Mutating a minibinder against a Myxococcales DUF1844 protein

The target is a DUF1844 domain-containing protein from a Myxococcales bacterium.

Target sequence: MTAPEPSLSDLAEFIAALALAAMGRSPIPGEELPVDRDRAQWLIGLIGKLEASLGPQVDATERQQIVQVLSQLRGLYAKL

Starting binder sequence: MTEEEREEVKEEIEKFFKGSGKAKKFIDIVNYWYELGPGTDAVLTFMLVLIKYPNKSKEEIVEILEKELNKSENPEEFKEVLSILIEGKEEA

The two are predicted to dock like this:
């Protein structure tokens, strides 16, 4: 019986949640967290490296989702 | 990854995602893939180290991940993930 493996999209989603938290956005509605700009920048950069490492075998829809997440995070980071 | 480490990280995921639907998703991933063996260890370890040590620097996280590499049954996959995520791709 085969089991699912983590996808790069799942990893990117996880890192994105941590990056949002580093930018002060808790995954829990109504909570605010301290901003750590260096950590946010590094985590966003990790997602960028994941996107750049995608091979042709990655579904086009999954690639586009990672690209959109990255764009949104960079936009938020610029407004800090 | 030891069972004790897995349980500790699940606690960190619950704390971080408490009150959101993502907690269940990521805890299910940790439980399911960890029990399948070392083929998922590199990615799971990376996810877990990031959430477990929110105040550690990039350099400290890299050192922790290198330590986990020495424990891995699949060190080549772990090294590949580390080189992509930490050093970045050098000019091709």
């Amino acid at each position: 019986m085969t089991a699912p493996e983590p996808s790069l999209s799942d990893l990117a989603e996880f890192i994105a949640a941590l990056a949002l938290a580093a930018m002060g956005r808790s995954p829990i509605p109504g909570e605010e967290l301290p901003v750590d700009r260096d950590r946010a920048q590094w985590l966003i950069g990790l997602i960028g490296k994941l996107e750049a490492s995608l091979g042709p075998q990655v579904d086009a829809t999954e690639r586009q989702q990672i690209v959109q997440v990255l764009s949104q995070l960079r936009g938020l980071y610029a407004k800090l | 990854m030891t069972e004790e480490e897995r349980e500790e990280v699940k606690e960190e995921i619950e704390k971080f995602f408490k009150g959101s639907g993502k907690a269940k998703k990521f805890i299910d991933i940790v439980n399911y893939w960890y029990e399948l063996g070392p083929g998922t260890d590199a990615v799971l370890t990376f996810m877990l180290v990031l959430i477990k040590y929110p105040n550690k620097s990039k350099e400290e996280i890299v050192e922790i991940l290198e330590k986990e590499l020495n424990k891995s049954e699949n060190p080549e996959e772990f090294k590949e993930v580390l080189s992509i995520l930490i050093e970045g791709k050098e000019e091709a």

Every structure and every effect on binding described here comes from a computer prediction, not a measurement.

Is the starting binder improved by L36W? It appears not; predicted binding hardly changes. L36, in the binder's second helix, has no steady contact with the target. Tryptophan reaches the target's E5 and P6, but covering more of this loop brings no evident gain, so the starting design remains the running best.

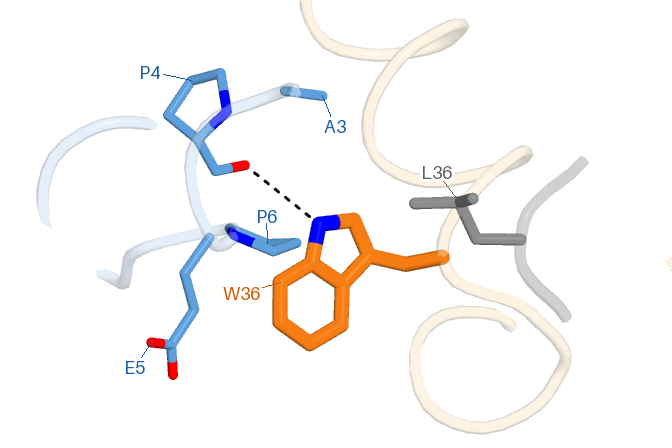
L36W beside the target's A3 to P6, with the old binder laid onto the new pose, the old side chain gray, the new one orange and target residues blue. Here and below, any dashes link polar atoms that lie close in one sampled model; some don't hold up in repeat predictions, and the text doesn't count them.

Would you expect K22L with P54E to loosen the binder's hold? No, the predicted hold is about the same. Leucine in helix 2 gives up K22's salt bridge to the target's E13. Glutamate in the loop loses P54's backbone hydrogen bond to the target's R39. Neither polar link seems essential, and the pair is set aside.

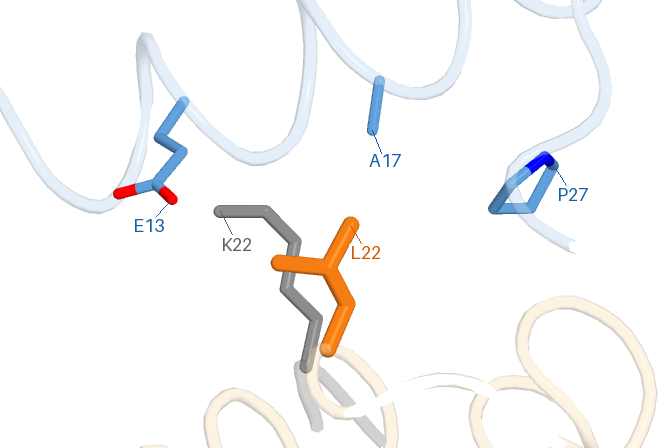
K22L with the target's E13, A17 and P27.

Do K18S and I51V give better predicted affinity than the running best has? No, about equal. Loop position 18 only grazes the target's I28, whether lysine or serine. In helix 3, valine rests against the target's F14 as isoleucine did, so a smaller hydrophobic residue seems adequate. Neither mutation is kept.

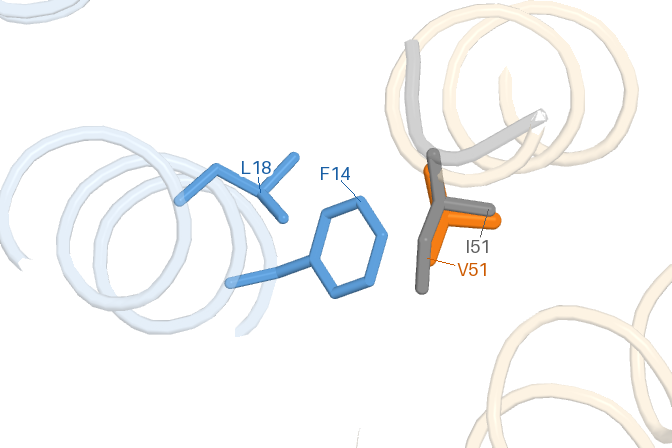
I51V with the target's F14 and L18.

Do W33L and I51N make this a weaker binder? Yes, far weaker in the prediction. W33 lay against the target's P6 and I51 against its F14, but the mutant cannot be placed reliably. Putting a polar amide against an aromatic ring is a plausible cause, though the smaller residue at 33 may share the blame.

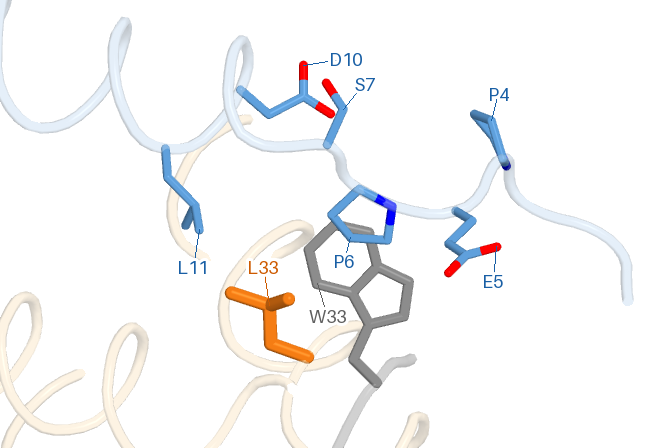
W33L with the target's P4 to S7, D10 and L11.

Is the binder improved by F46K? It appears not; predicted binding worsens sharply. The binder's F46, in helix 3, sits against the target's L11 and L46, and with lysine no trustworthy arrangement emerges. Burying a charge among leucines is probably too costly.

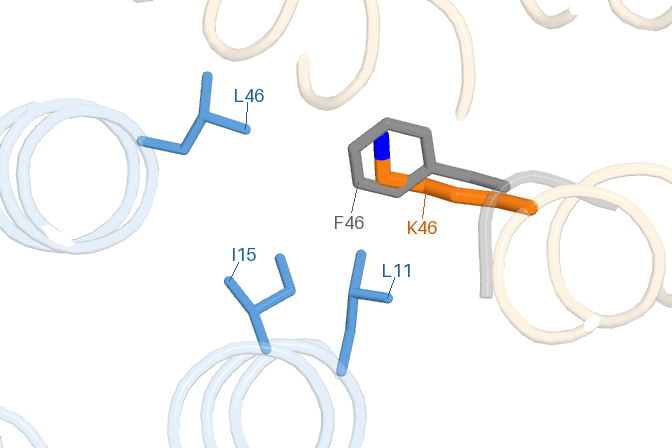
F46K with the target's L11, I15 and L46.

Would you expect T40N with K89L to loosen the hold? No, the modelled hold tightens greatly. Neither original residue has a steady target contact. N40, in helix 3, merely brushes the target's P6, while L89, in helix 5, settles against its W42 and L46. The binder's tail joins in, with E91 on the target's K49 and A92 on its G45 and L46. Leucine suits this hydrophobic patch and is the likelier contributor, although it is not tested alone. This pair becomes the running best.

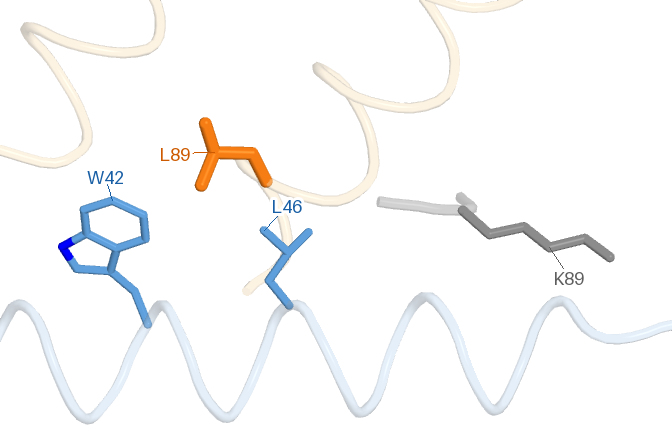
K89L with the target's W42 and L46, the old binder laid onto the new pose.

Do F26P and Y32R give better predicted affinity than the new running best has? No, poorer. Both lie in helix 2. Proline loses F26's packing on the target's E13 and F14 and may also distort the helix. Arginine keeps only P4 from the target's A3 to P6 stretch that Y32 covered. Either change could be responsible, and both are dropped.

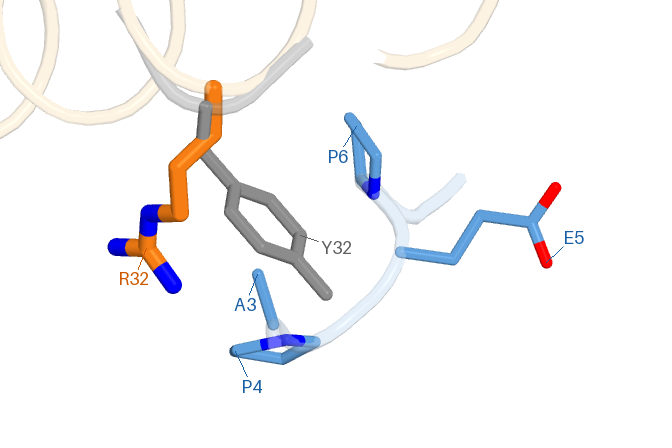
Y32R with the target's A3 to P6.

Does L89F make this a weaker binder? Yes, it is predicted to be weaker. Phenylalanine still meets the target's W42 and L46, but the binder's A92 leaves the target's G45 and L46. The ring may be too bulky to let the tail lie flat, so leucine stays.

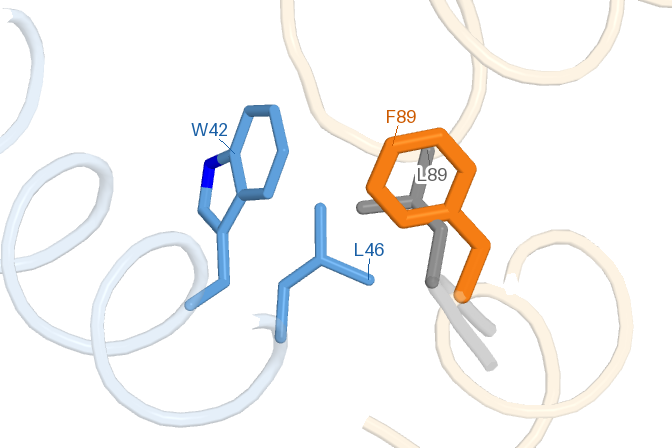
L89F with the target's W42 and L46.

Is the binder improved by F46M, L89Y and A92E together? It appears not; computed binding worsens. Methionine trades F46's contact with the target's L46 for one with its L11. Y89 and E92 make no steady contact, abandoning their predecessors' places on the target's W42, G45 and L46. More polar side chains probably suit that patch poorly, but the three effects cannot be separated.

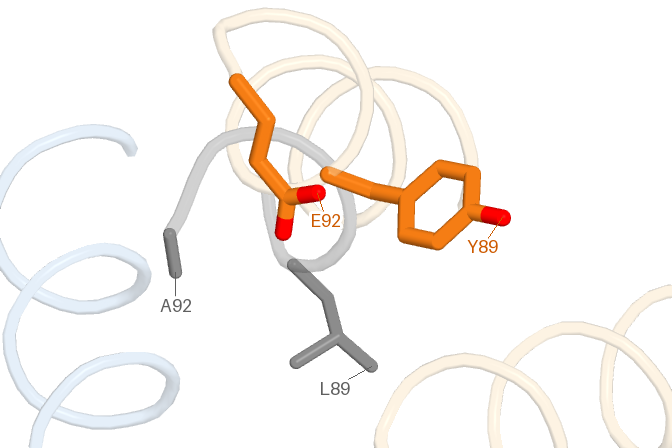
A92E and L89Y, the old binder laid onto the new pose, with no target residue near enough to draw.

Would you expect L50F to loosen the hold? Yes, the predicted hold loosens greatly. The binder's L50, in helix 3, touches the target's W42 and makes a backbone hydrogen bond to its R39. Phenylalanine reaches the target's F14, L18, W42 and L43, but that hydrogen bond goes, as does packing by the binder's I13 and I51. The larger ring may crowd its neighbors out of position, so touching more need not mean fitting better.

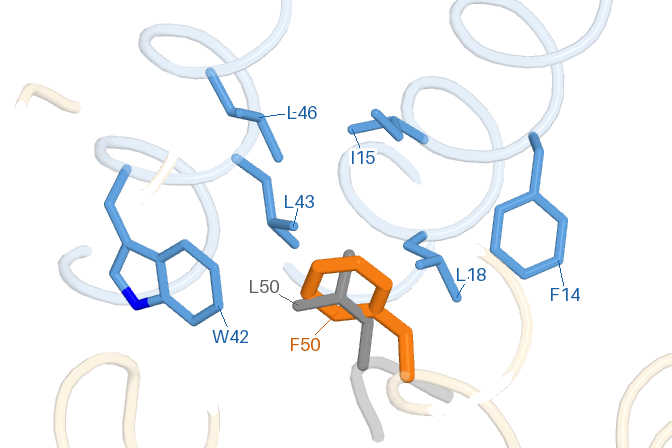
L50F with the target's F14, I15, L18, W42, L43 and L46.

Does W33R give better predicted affinity than the running best has? Yes, it does. W33, in helix 2, lay on the target's P6 and D10, whereas arginine has no steady contact. Elsewhere, the binder's K25 gains a salt bridge to the target's D10, and I29 and N40 meet its P6 and E5, respectively. Positive charge may suit this acidic stretch, but arginine's own contacts do not explain the gain. W33R joins the running best.

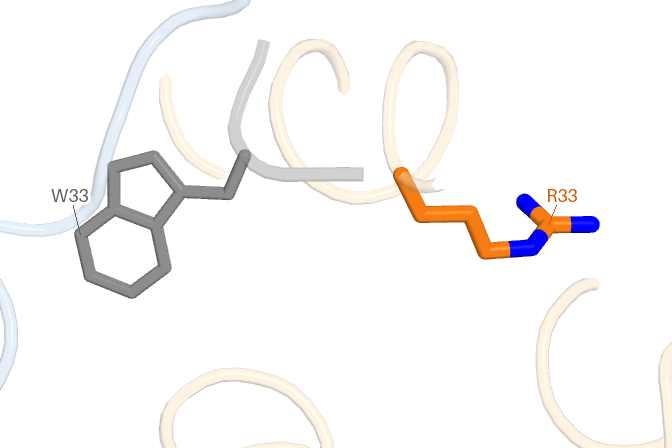
W33R, the old binder laid onto the new pose, with no target residue near enough to draw.

Do K22E and G88A make this a weaker binder? No, predicted binding is essentially unchanged. Glutamate loses the salt bridge to the target's E13. In helix 5, G88 only skimmed the target's L46 and K49, while alanine's methyl group reaches its L50. The effects could be small or could cancel, and the pair is not kept.

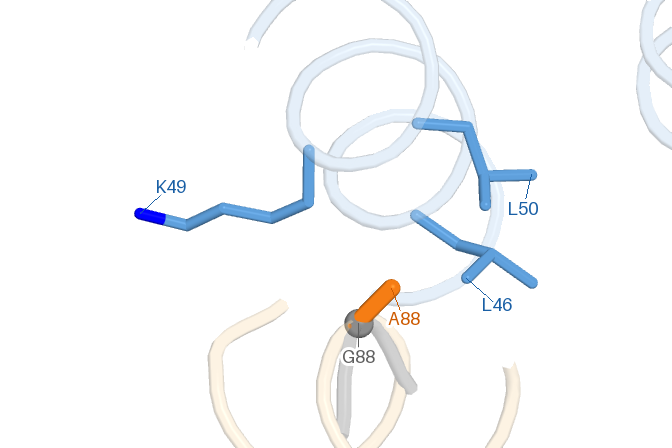
G88A with the target's L46, K49 and L50.

Is the binder improved by R33W, D41R and G88A together? In the prediction, it appears so. The restored tryptophan returns to the target's P6 and D10, and A88 again meets its L50. Position 41, in helix 3, has no steady contact as aspartate or arginine, though the charge reversal might suit an acidic target. Since removing tryptophan helped earlier, its return cannot simply be credited, and no mutation is isolated here. All three enter the running best.

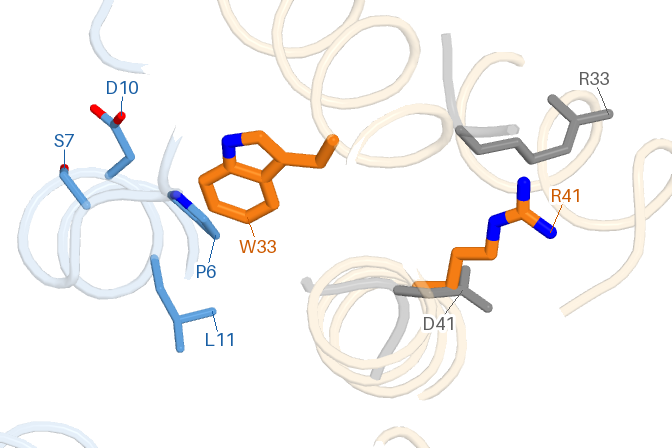
R33W and D41R with the target's P6, S7, D10 and L11, the old binder laid onto the new pose.

Would you expect K18S, K25I and L89V to loosen the hold? No, the modelled hold barely shifts. Serine loses K18's salt bridge to the target's E31, and isoleucine loses K25's bridges to its D10 and E13. Valine preserves the packing on the target's W42 and L46. This suggests that the hydrophobic contact matters more than those charge pairs. The running best stands.

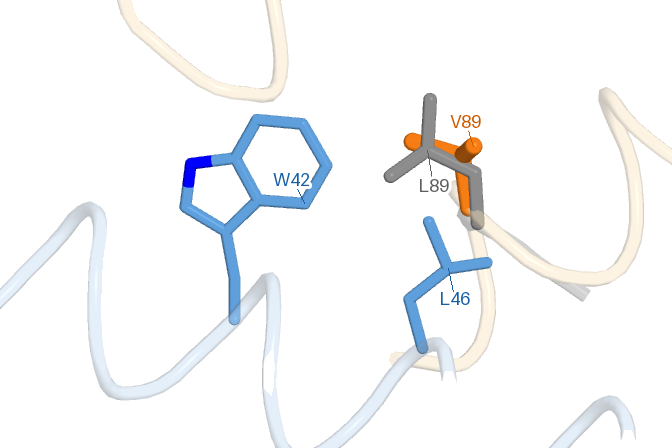
L89V with the target's W42 and L46.

Does K58Y give better predicted affinity than the running best has? No, about equal. In helix 4, lysine already lies against the target's W42, presumably through its hydrocarbon stem. Tyrosine seems to do the same job and is not adopted.

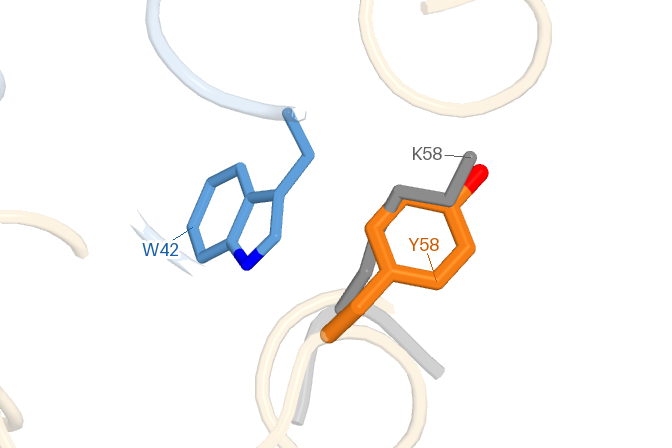
K58Y with the target's W42.

Do F16M, P54S and A92M make this a weaker binder? Yes, weaker according to the model. In helix 1, F16 spanned the target's A17, L18, A21 and P27, of which methionine retains only L18. Serine, like P54, hardly reaches the target's R39. M92 adds the target's W42 and K49 to alanine's contacts, but A88 leaves the target's L50. Losing the broad aromatic contact is a plausible cause, though unproven, and the set is dropped.

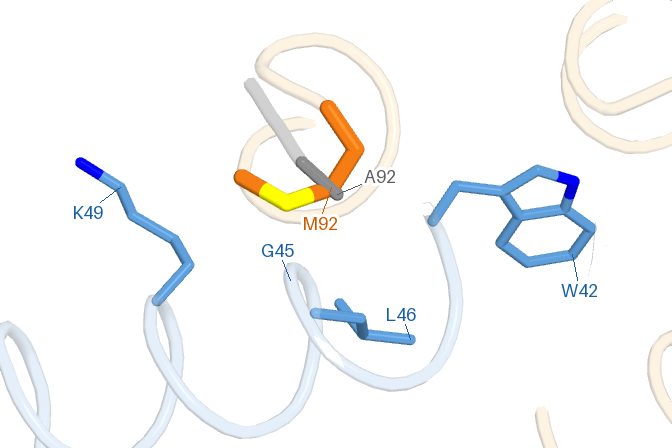
A92M with the target's W42, G45, L46 and K49.

Is the binder improved by K22E, Y32F and N40L? It appears not; predicted binding stays level. E22 puts a like charge beside the target's E13, F32 loses tyrosine's packing on its A3 and P4, and L40 rests on its P6 as asparagine did. These positions seem tolerant, and none of the changes is kept.

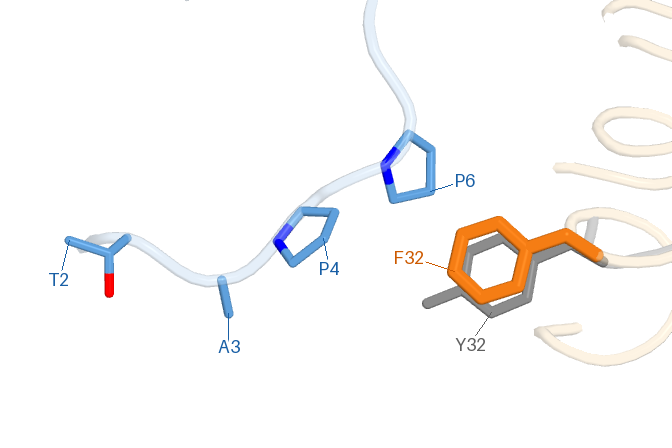
Y32F with the target's T2, A3, P4 and P6.

Would you expect I13K with K25R to loosen the hold? Yes, the computed hold is much looser. In helix 1, I13 packed against the target's F14, which lysine scarcely touches, and the binder's F16 and F17 lose the target's P27. R25 lacks K25's salt bridges to the target's D10 and E13. Because losing those was tolerated earlier, the charge at 13 is the stronger suspect.

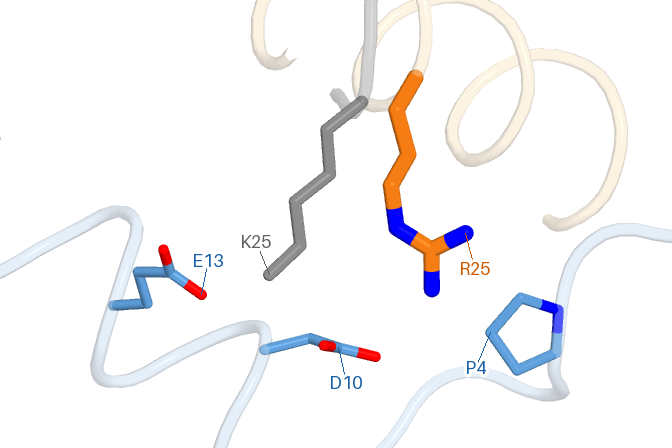
K25R with the target's P4, D10 and E13.

Do K22E and K25R give better predicted affinity than the running best has? No, about equal, so they are not kept. E22 has no steady contact, while R25 now bridges to the target's D10 and E13 as lysine did. Arginine can evidently fit here, which adds to the suspicion that I13K caused the previous loss.

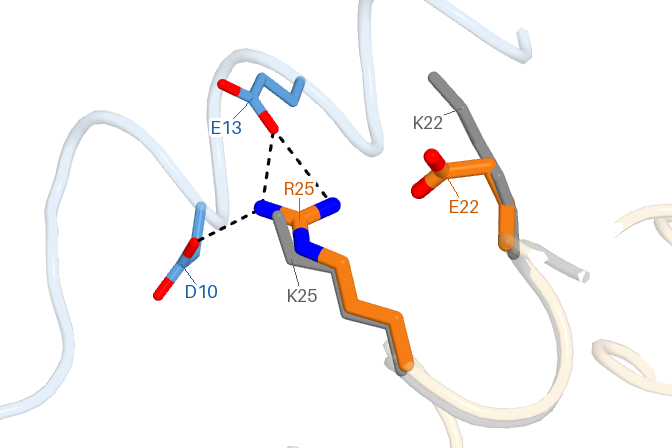
K25R and K22E with the target's D10 and E13.

The best design overall comes from round 13. It carries T40N, D41R, G88A and K89L, and is predicted to bind far better than the starting binder, with a confidently modelled interface.

Final binder sequence: MTEEEREEVKEEIEKFFKGSGKAKKFIDIVNYWYELGPGNRAVLTFMLVLIKYPNKSKEEIVEILEKELNKSENPEEFKEVLSILIEALEEA

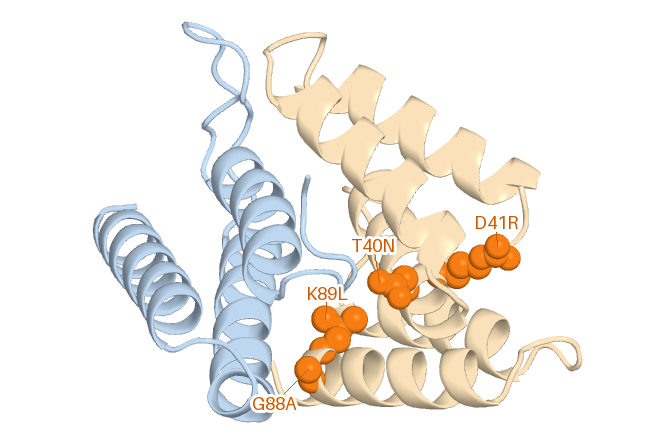
The whole final complex, with the target pale blue, the binder pale orange and side chains that differ from the start as orange spheres.

The predictions favor a binder that covers this target's hydrophobic surfaces with side chains of the appropriate size. Against the target's L11, F14, L18, W42 and L46, they favor phenylalanine at binder position 46 and leucine at 50. Less directly, they support aliphatic residues at 13 and 51 and aromatic rings at 16 and 26. At the binder's C-terminal end, they favor leucine or valine at 89 against the target's W42 and L46, and the best design has alanines at 88 and 92.

The salt bridges from binder positions 18, 22 and 25 appear negotiable, and position 33 can accommodate tryptophan or arginine. The clearest things to avoid are lysine at 46 and phenylalanine at 50 or 89. Rounds with combined mutations also caution against polar or charged residues at 13 and 51, and proline at 26.